User: The target is a Brix domain-containing protein from a Micrarchaeota archaeon, possibly just one domain of it, and the binder is a 93-residue minibinder.

Target: MITTSRYPSAKTRELAKRIAGKLRTFYVARGKKTIDGIAGHARKKGESEIIVIEEKDGIPEFASAIEVSETGKWKWARRTPVSEYAV

Starting binder: SEEEVENFIDNIEVLAGMYDEWEKEGKSKKEIAKGIKDFLKDLLDIDEKVLKKNMKKIIKAIKKIVKLKKKGKDKKAYKVARKFLKFLRKINQ

The predicted pose of the binder on its target:
């Protein structure tokens, strides 16, 4: 499951959708959702990981992974440059 | 809801990107249709037999939504996507 930081640029949204396609998973628009809300959605879909595409000054730079347990508890895990996903 | 339809459009765009990659990889029409079916089944919780029966309509609707989005016709893309999503849920009854 791929989402973005809040108030993403068009570049960030488009990269997030490309990464979702590469990983054969779904995109979820961030909107006003909290991480708790997104983690709950991921649990309902049986997803154990959420990748948040983060930007600086409108340019996507980092992908932060969130691990989601079966109970819907979540924690930040790894953070990597988006270049490791995009080809 | 409006949010549900917008999320559906977003994932139609994800699927369109996957479709383009499958064509580049030289996947057969059958393999591509299976990929579309599997993605939509998981996205919408729709019976894959229902998706298989309607695959031509599904591909046509996907292409129409993507074309409208590429043209910047967001309101028309939304109307088409809302109608298509209602169709998919109706045939899954």
């Amino acid at each position: 499951m791929i989402t973005t930081s809040r108030y993403p640029s068009a570049k960030t949204r488009e990269l997030a959708k490309r990464i979702a396609g590469k990983l054969r998973t779904f995109y979820v628009a961030r909107g006003k959702k909290t991480i708790d809300g997104i983690a709950g959605h991921a649990r309902k879909k049986g997803e154990s990981e959420i990748i948040v595409i983060e930007e600086k000054d409108g340019i996507p730079e980092f992908a932060s992974a969130i691990e989601v347990s079966e109970t819907g508890k979540w924690k930040w895990a790894r953070r990597t440059p988006v270049s490791e996903y995009a080809v | 809801s409006e949010e549900e339809v917008e999320n559906f459009i977003d994932n139609i765009e994800v699927l369109a990107g996957m479709y383009d990659e499958w064509e580049k990889e030289g996947k057969s029409k059958k393999e591509i249709a299976k990929g579309i079916k599997d993605f939509l089944k998981d996205l919408l919780d729709i019976d894959e037999k229902v998706l298989k029966k309607n695959m031509k309509k599904i591909i046509k609707a996907i292409k129409k939504i993507v074309k409208l989005k590429k043209k910047g016709k967001d309101k028309k893309a939304y109307k088409v996507a809302r109608k298509f999503l209602k169709f998919l849920r109706k045939i899954n009854q």

What is the site like?

Reply: It spans a target helix bearing Lys17, Arg18 and Gly21, a loop with Arg24, and a strand with Phe26 and Tyr27. The binder's first two helices face it. All structures and binding changes here are computational predictions, not observations.

User: What does D10Q+N11H+E21K do? Binder Asp10 forms a salt bridge with target Lys17, Asn11 hydrogen-bonds to the backbone of target Tyr27, and both pack against that tyrosine. Glu21 grazes target Lys22.

Reply: This candidate is predicted to bind far more weakly than the parent sequence, here the starting design. It has no reliable modelled placement, and no single mutation can be blamed.

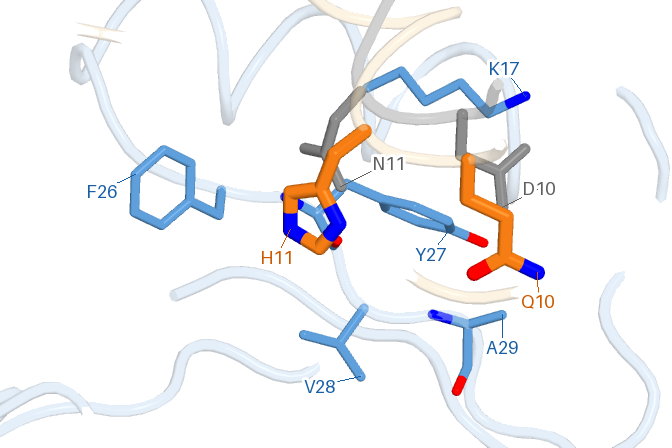
N11H and D10Q overlaid on the parent's pose near target Lys17 and Tyr27, with old side chains gray, new ones orange and target residues blue. Each close-up shows one of several predicted models, with close polar atoms joined by dashes; the description keeps to bonds found in a majority of the models.

User: And M18E? Binder Met18 rests against target Gly21 and Arg24.

Reply: It is predicted to be strongly deleterious, leaving the binding position uncertain. The exposed helix surface at a glycine probably suits a nonpolar cover better than a charge, even with an arginine nearby.

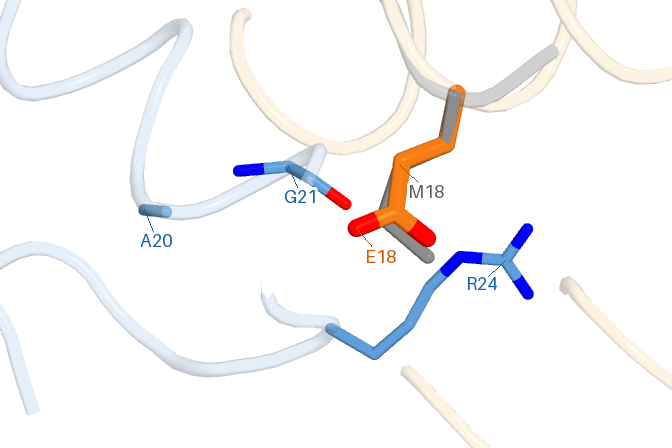
M18E overlaid on the parent's pose beside target Gly21 and Arg24.

User: What about E21R, at the binder glutamate that grazes target Lys22?

Reply: The mutation is predicted to be neutral and is not kept. Arginine only brushes target Arg18, Gly21 and Lys22, so neither charge seems to contribute much here.

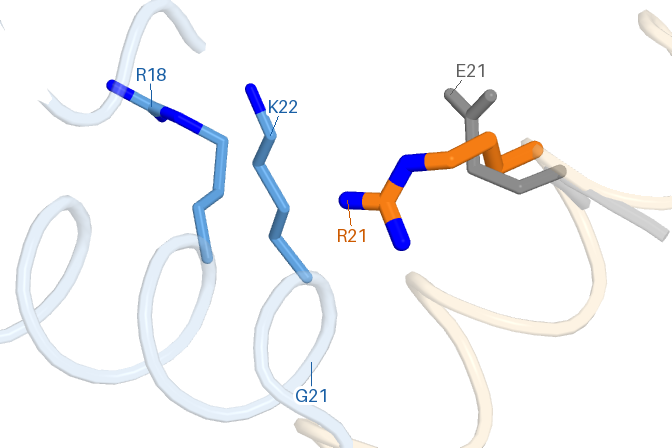
E21R near target Arg18, Gly21 and Lys22.

User: How does D10Q fare alone? Binder Asp10 packs against target Lys17 and Tyr27 and pairs with the lysine's charge.

Reply: It scores far below the parent sequence. Glutamine preserves both packing contacts but cannot form the salt bridge, suggesting that the charge is what counts.

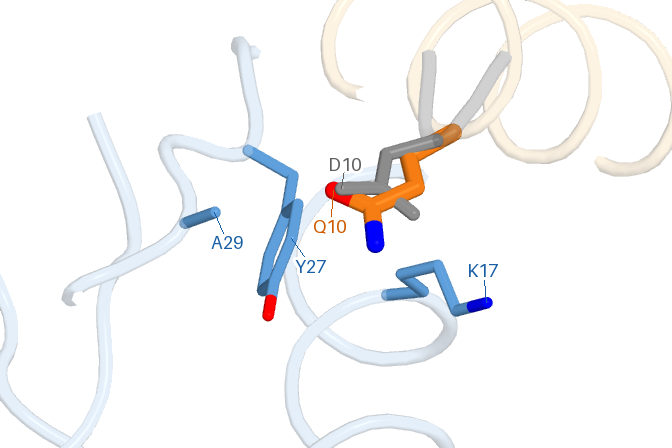
D10Q beside target Lys17 and Tyr27.

User: And D10V, replacing the same partner of target Lys17?

Reply: Valine makes a much poorer predicted binder, with no dependable docking position. A nonpolar side chain presumably cannot substitute for the ion pair.

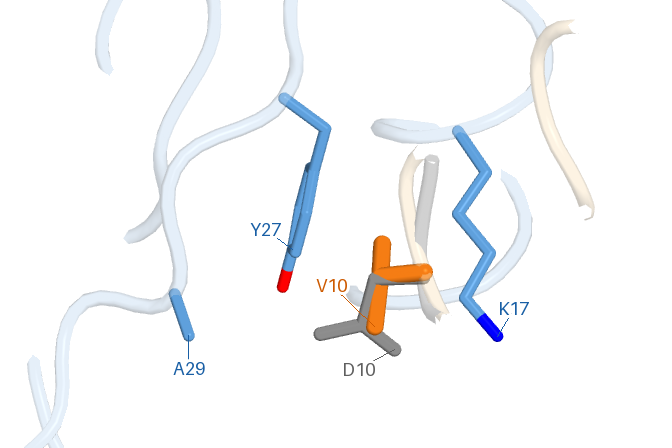
D10V beside target Lys17 and Tyr27.

User: What if that salt-bridging aspartate becomes arginine, D10R?

Reply: Predicted binding diminishes sharply, and the placement is again uncertain. Arginine may repel target Lys17, though losing the negative charge could explain all three substitutions.

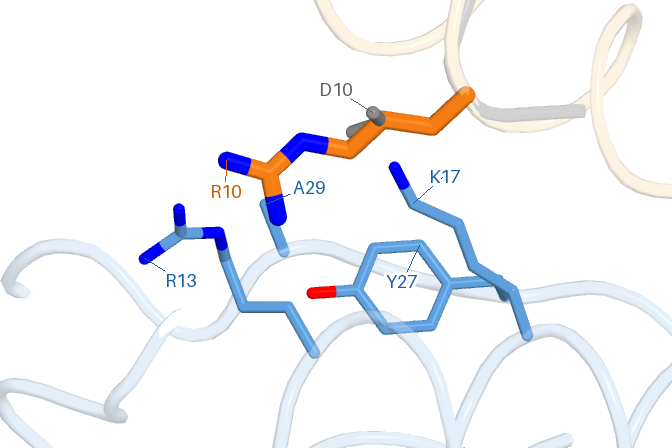
D10R overlaid on the parent's pose near target Arg13, Lys17 and Tyr27.

User: What about D42R, in the binder's second helix? Asp42 lies against target Phe26 and has a backbone hydrogen bond with target Lys45.

Reply: This is predicted to be beneficial, and the candidate becomes the parent sequence. Arg42 still contacts Phe26 and hydrogen-bonds to the backbone of target Arg24. Its reach and hydrogen-bond donors may outweigh the contacts lost with Lys45.

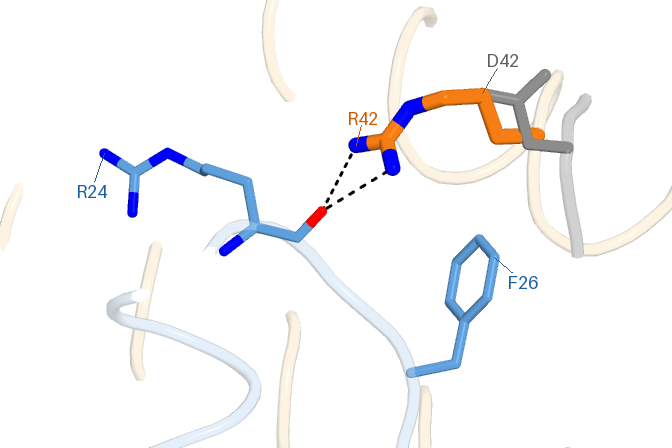
D42R with target Arg24 and Phe26.

User: How about N7W+E13R+V14E? Binder Asn7 skims target Tyr27, Val28 and Ala29, Glu13 pairs with target Lys17, and Val14 packs against that lysine and target Ala20.

Reply: The combination is predicted to be highly deleterious, and no trustworthy complex emerges. Reversing a charge beside Lys17 or putting one into a nonpolar contact could hurt, but the effects cannot be separated.

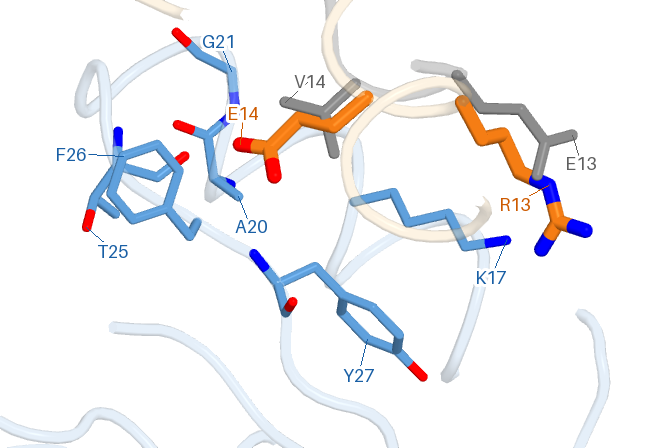
V14E and E13R overlaid on the parent's pose near target Lys17, Ala20 and Tyr27.

User: And E3D? Binder Glu3 makes a salt bridge with target Lys33.

Reply: It scores level with the parent sequence, which stays. The shorter aspartate holds no lasting target contact, so this bridge appears dispensable.

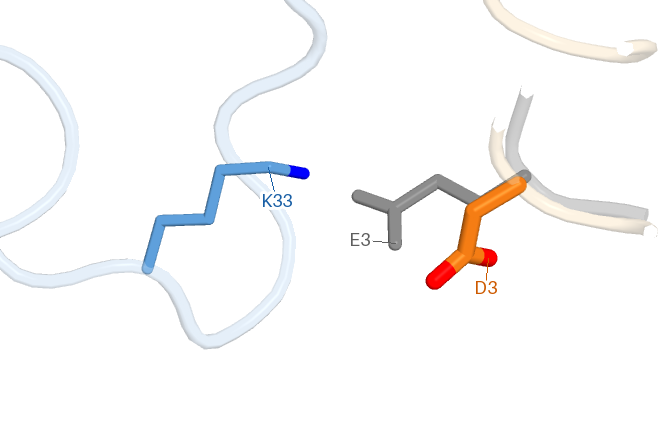
E3D near target Lys33.

User: What does N11Q do? Binder Asn11 now packs against target Phe26 while bonding to the Tyr27 backbone.

Reply: The candidate is predicted to bind much more weakly. Glutamine keeps both interactions, and binder Arg42 even gains a salt bridge with target Glu47, so the contacts do not explain the drop.

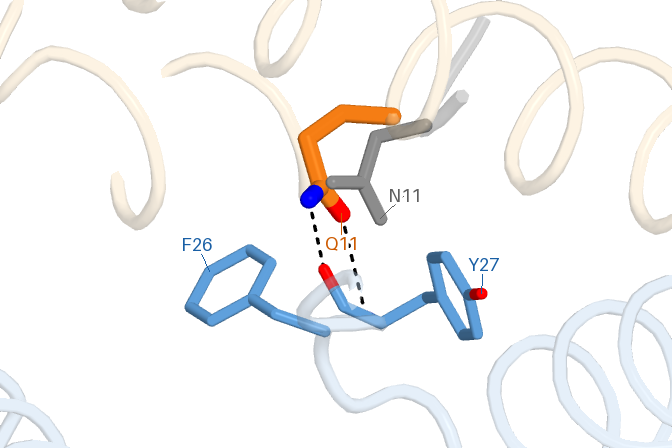
N11Q against target Phe26 and Tyr27.

User: What about G17N+E21F+F39Y? Binder Gly17 and Glu21 have no persistent target contacts in this parent, and Phe39 touches target Phe26.

Reply: Together they are predicted to boost binding, and all three join the parent sequence. Binder Asn17 hydrogen-bonds to the backbone of target Lys17 and packs against target Arg18. Phe21 lies across target Arg18, Gly21, Lys22 and Val87, while Tyr39 stays on Phe26. Covering more of the target helix plausibly helps, since a ring can pack on the hydrocarbon stems of basic side chains, but no mutation earns individual credit.

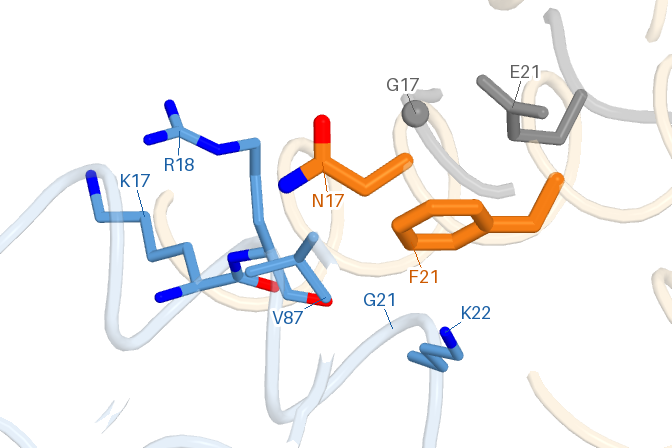
E21F and G17N with target Lys17, Arg18, Gly21, Lys22 and Val87.

User: And E25Y? In this parent, binder Glu25 forms a salt bridge with target Arg24.

Reply: It is a poorer predicted binder. Tyrosine finds no stable target contact, and a bridge between binder Lys69 and target Glu14 also disappears. Hydrogen bonds gained elsewhere apparently do not make up for the lost ion pairs.

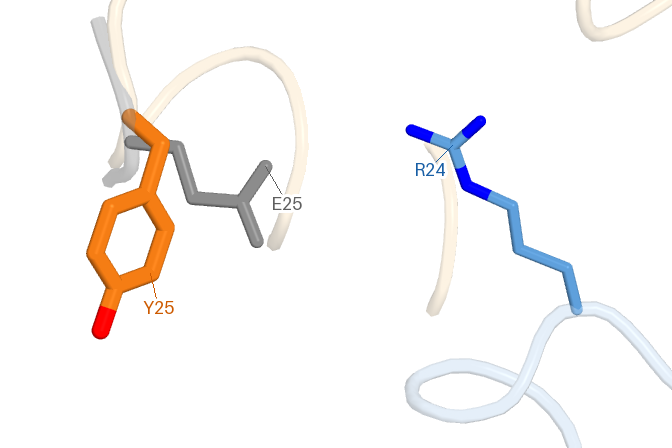
E25Y near target Arg24.

User: How does N11H+M18V+F21Y fare? Binder Asn11 engages target Phe26 and Tyr27, Met18 covers target Gly21 and Arg24, and Phe21 spans target Arg18, Gly21, Lys22 and Val87.

Reply: It scores well below the parent sequence. Of those partners, His11 retains only Phe26, Val18 only Gly21, and Tyr21 only Lys22. Thinner packing and the lost backbone hydrogen bond to Tyr27 probably share responsibility.

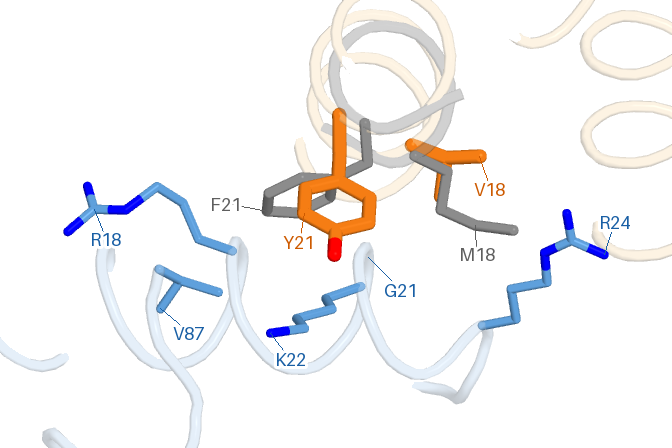
F21Y and M18V near target Arg18, Gly21, Lys22 and Arg24.

User: What about E6W+N7E+W22L? Binder Glu6 has no regular target partner, Asn7 skims target Tyr27 through Ala29, and Trp22 leans on target Arg24.

Reply: The set is predicted to be neutral and is not adopted. Trp6 gains no steady contact, Glu7 hydrogen-bonds to target His41 and pairs with target Lys45, and Leu22 only just reaches Arg24. The changes may cancel, or each may matter little.

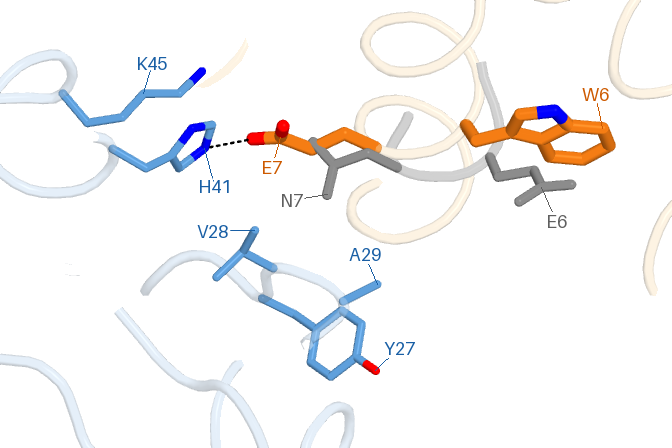
N7E and E6W near target Tyr27, His41 and Lys45.

User: And K34E? Binder Lys34, in the second helix, makes no sustained target contact.

Reply: Predicted binding is essentially unchanged, so the parent stands. Glutamate also stays clear of the target, which likely explains the indifference to charge.

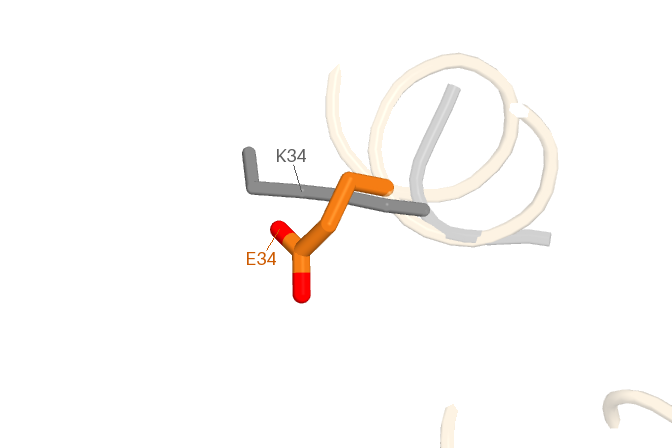
K34E, with no target residue close enough to be drawn.

User: What does N7E do alone, replacing the binder's light touch on target Tyr27, Val28 and Ala29?

Reply: It scores about the same as the parent sequence and is set aside. Glu7 again bonds with target His41 and Lys45. Such polar contacts may only repay the cost of displacing water.

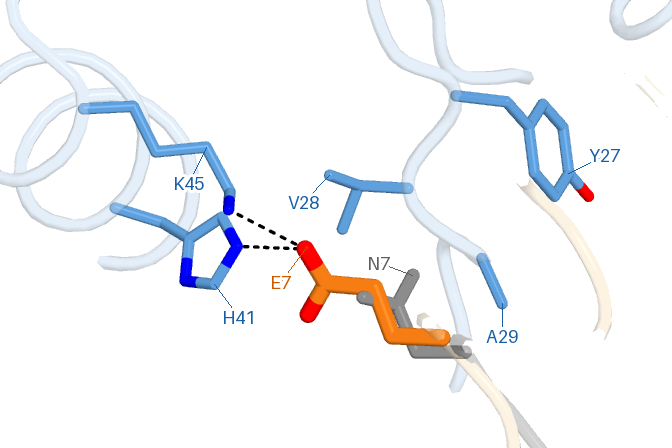
N7E near target Tyr27, His41 and Lys45.

User: How about N17Y? Binder Asn17 bonds to the backbone of target Lys17 and touches target Arg18.

Reply: This is predicted to be neutral, so asparagine stays. Tyrosine hydrogen-bonds to target Glu14 and packs against Lys17 and Arg18, seemingly an even trade.

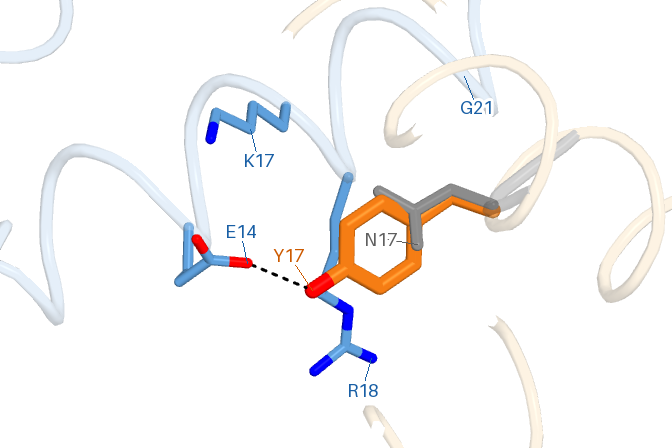
N17Y with target Glu14, Lys17 and Arg18.

User: Which design is best overall?

Reply: The one carrying G17N+E21F+F39Y+D42R. It is predicted to bind far more tightly than the starting design, with a confidently modelled interface.

Final binder: SEEEVENFIDNIEVLANMYDFWEKEGKSKKEIAKGIKDYLKRLLDIDEKVLKKNMKKIIKAIKKIVKLKKKGKDKKAYKVARKFLKFLRKINQ

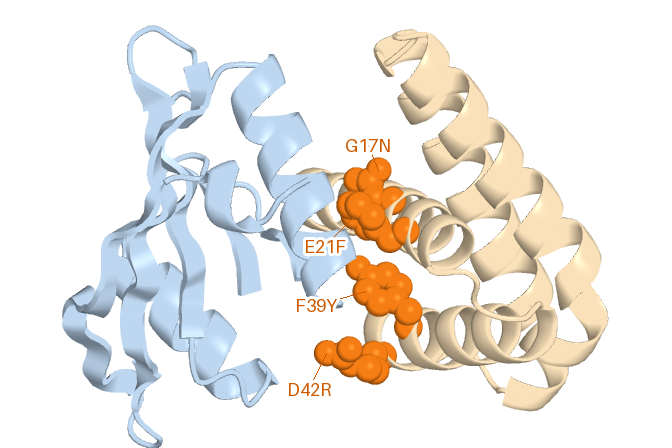
The final complex, with the target pale blue, the binder pale orange and side chains that differ from the start as orange spheres.

User: What does this target want from a binder?

Reply: The predictions favor a first helix with aspartate at position 10 pairing with target Lys17, asparagine at 11 bonding to the target Tyr27 backbone, methionine at 18 over target Gly21, and glutamate at 25 facing target Arg24. In the second helix, they prefer arginine to aspartate at 42, beside target Phe26. Asn17, Phe21 and Tyr39 are favored as a group, although tyrosine serves about as well at 17. Binder positions 3, 7 and 34 tolerate the changes tried.

The predictions argue against removing the acids at 10 and 25, putting glutamate at 18, or lengthening Asn11 to glutamine. Charging binder Val14 is also suspect, though it is only tested alongside other mutations.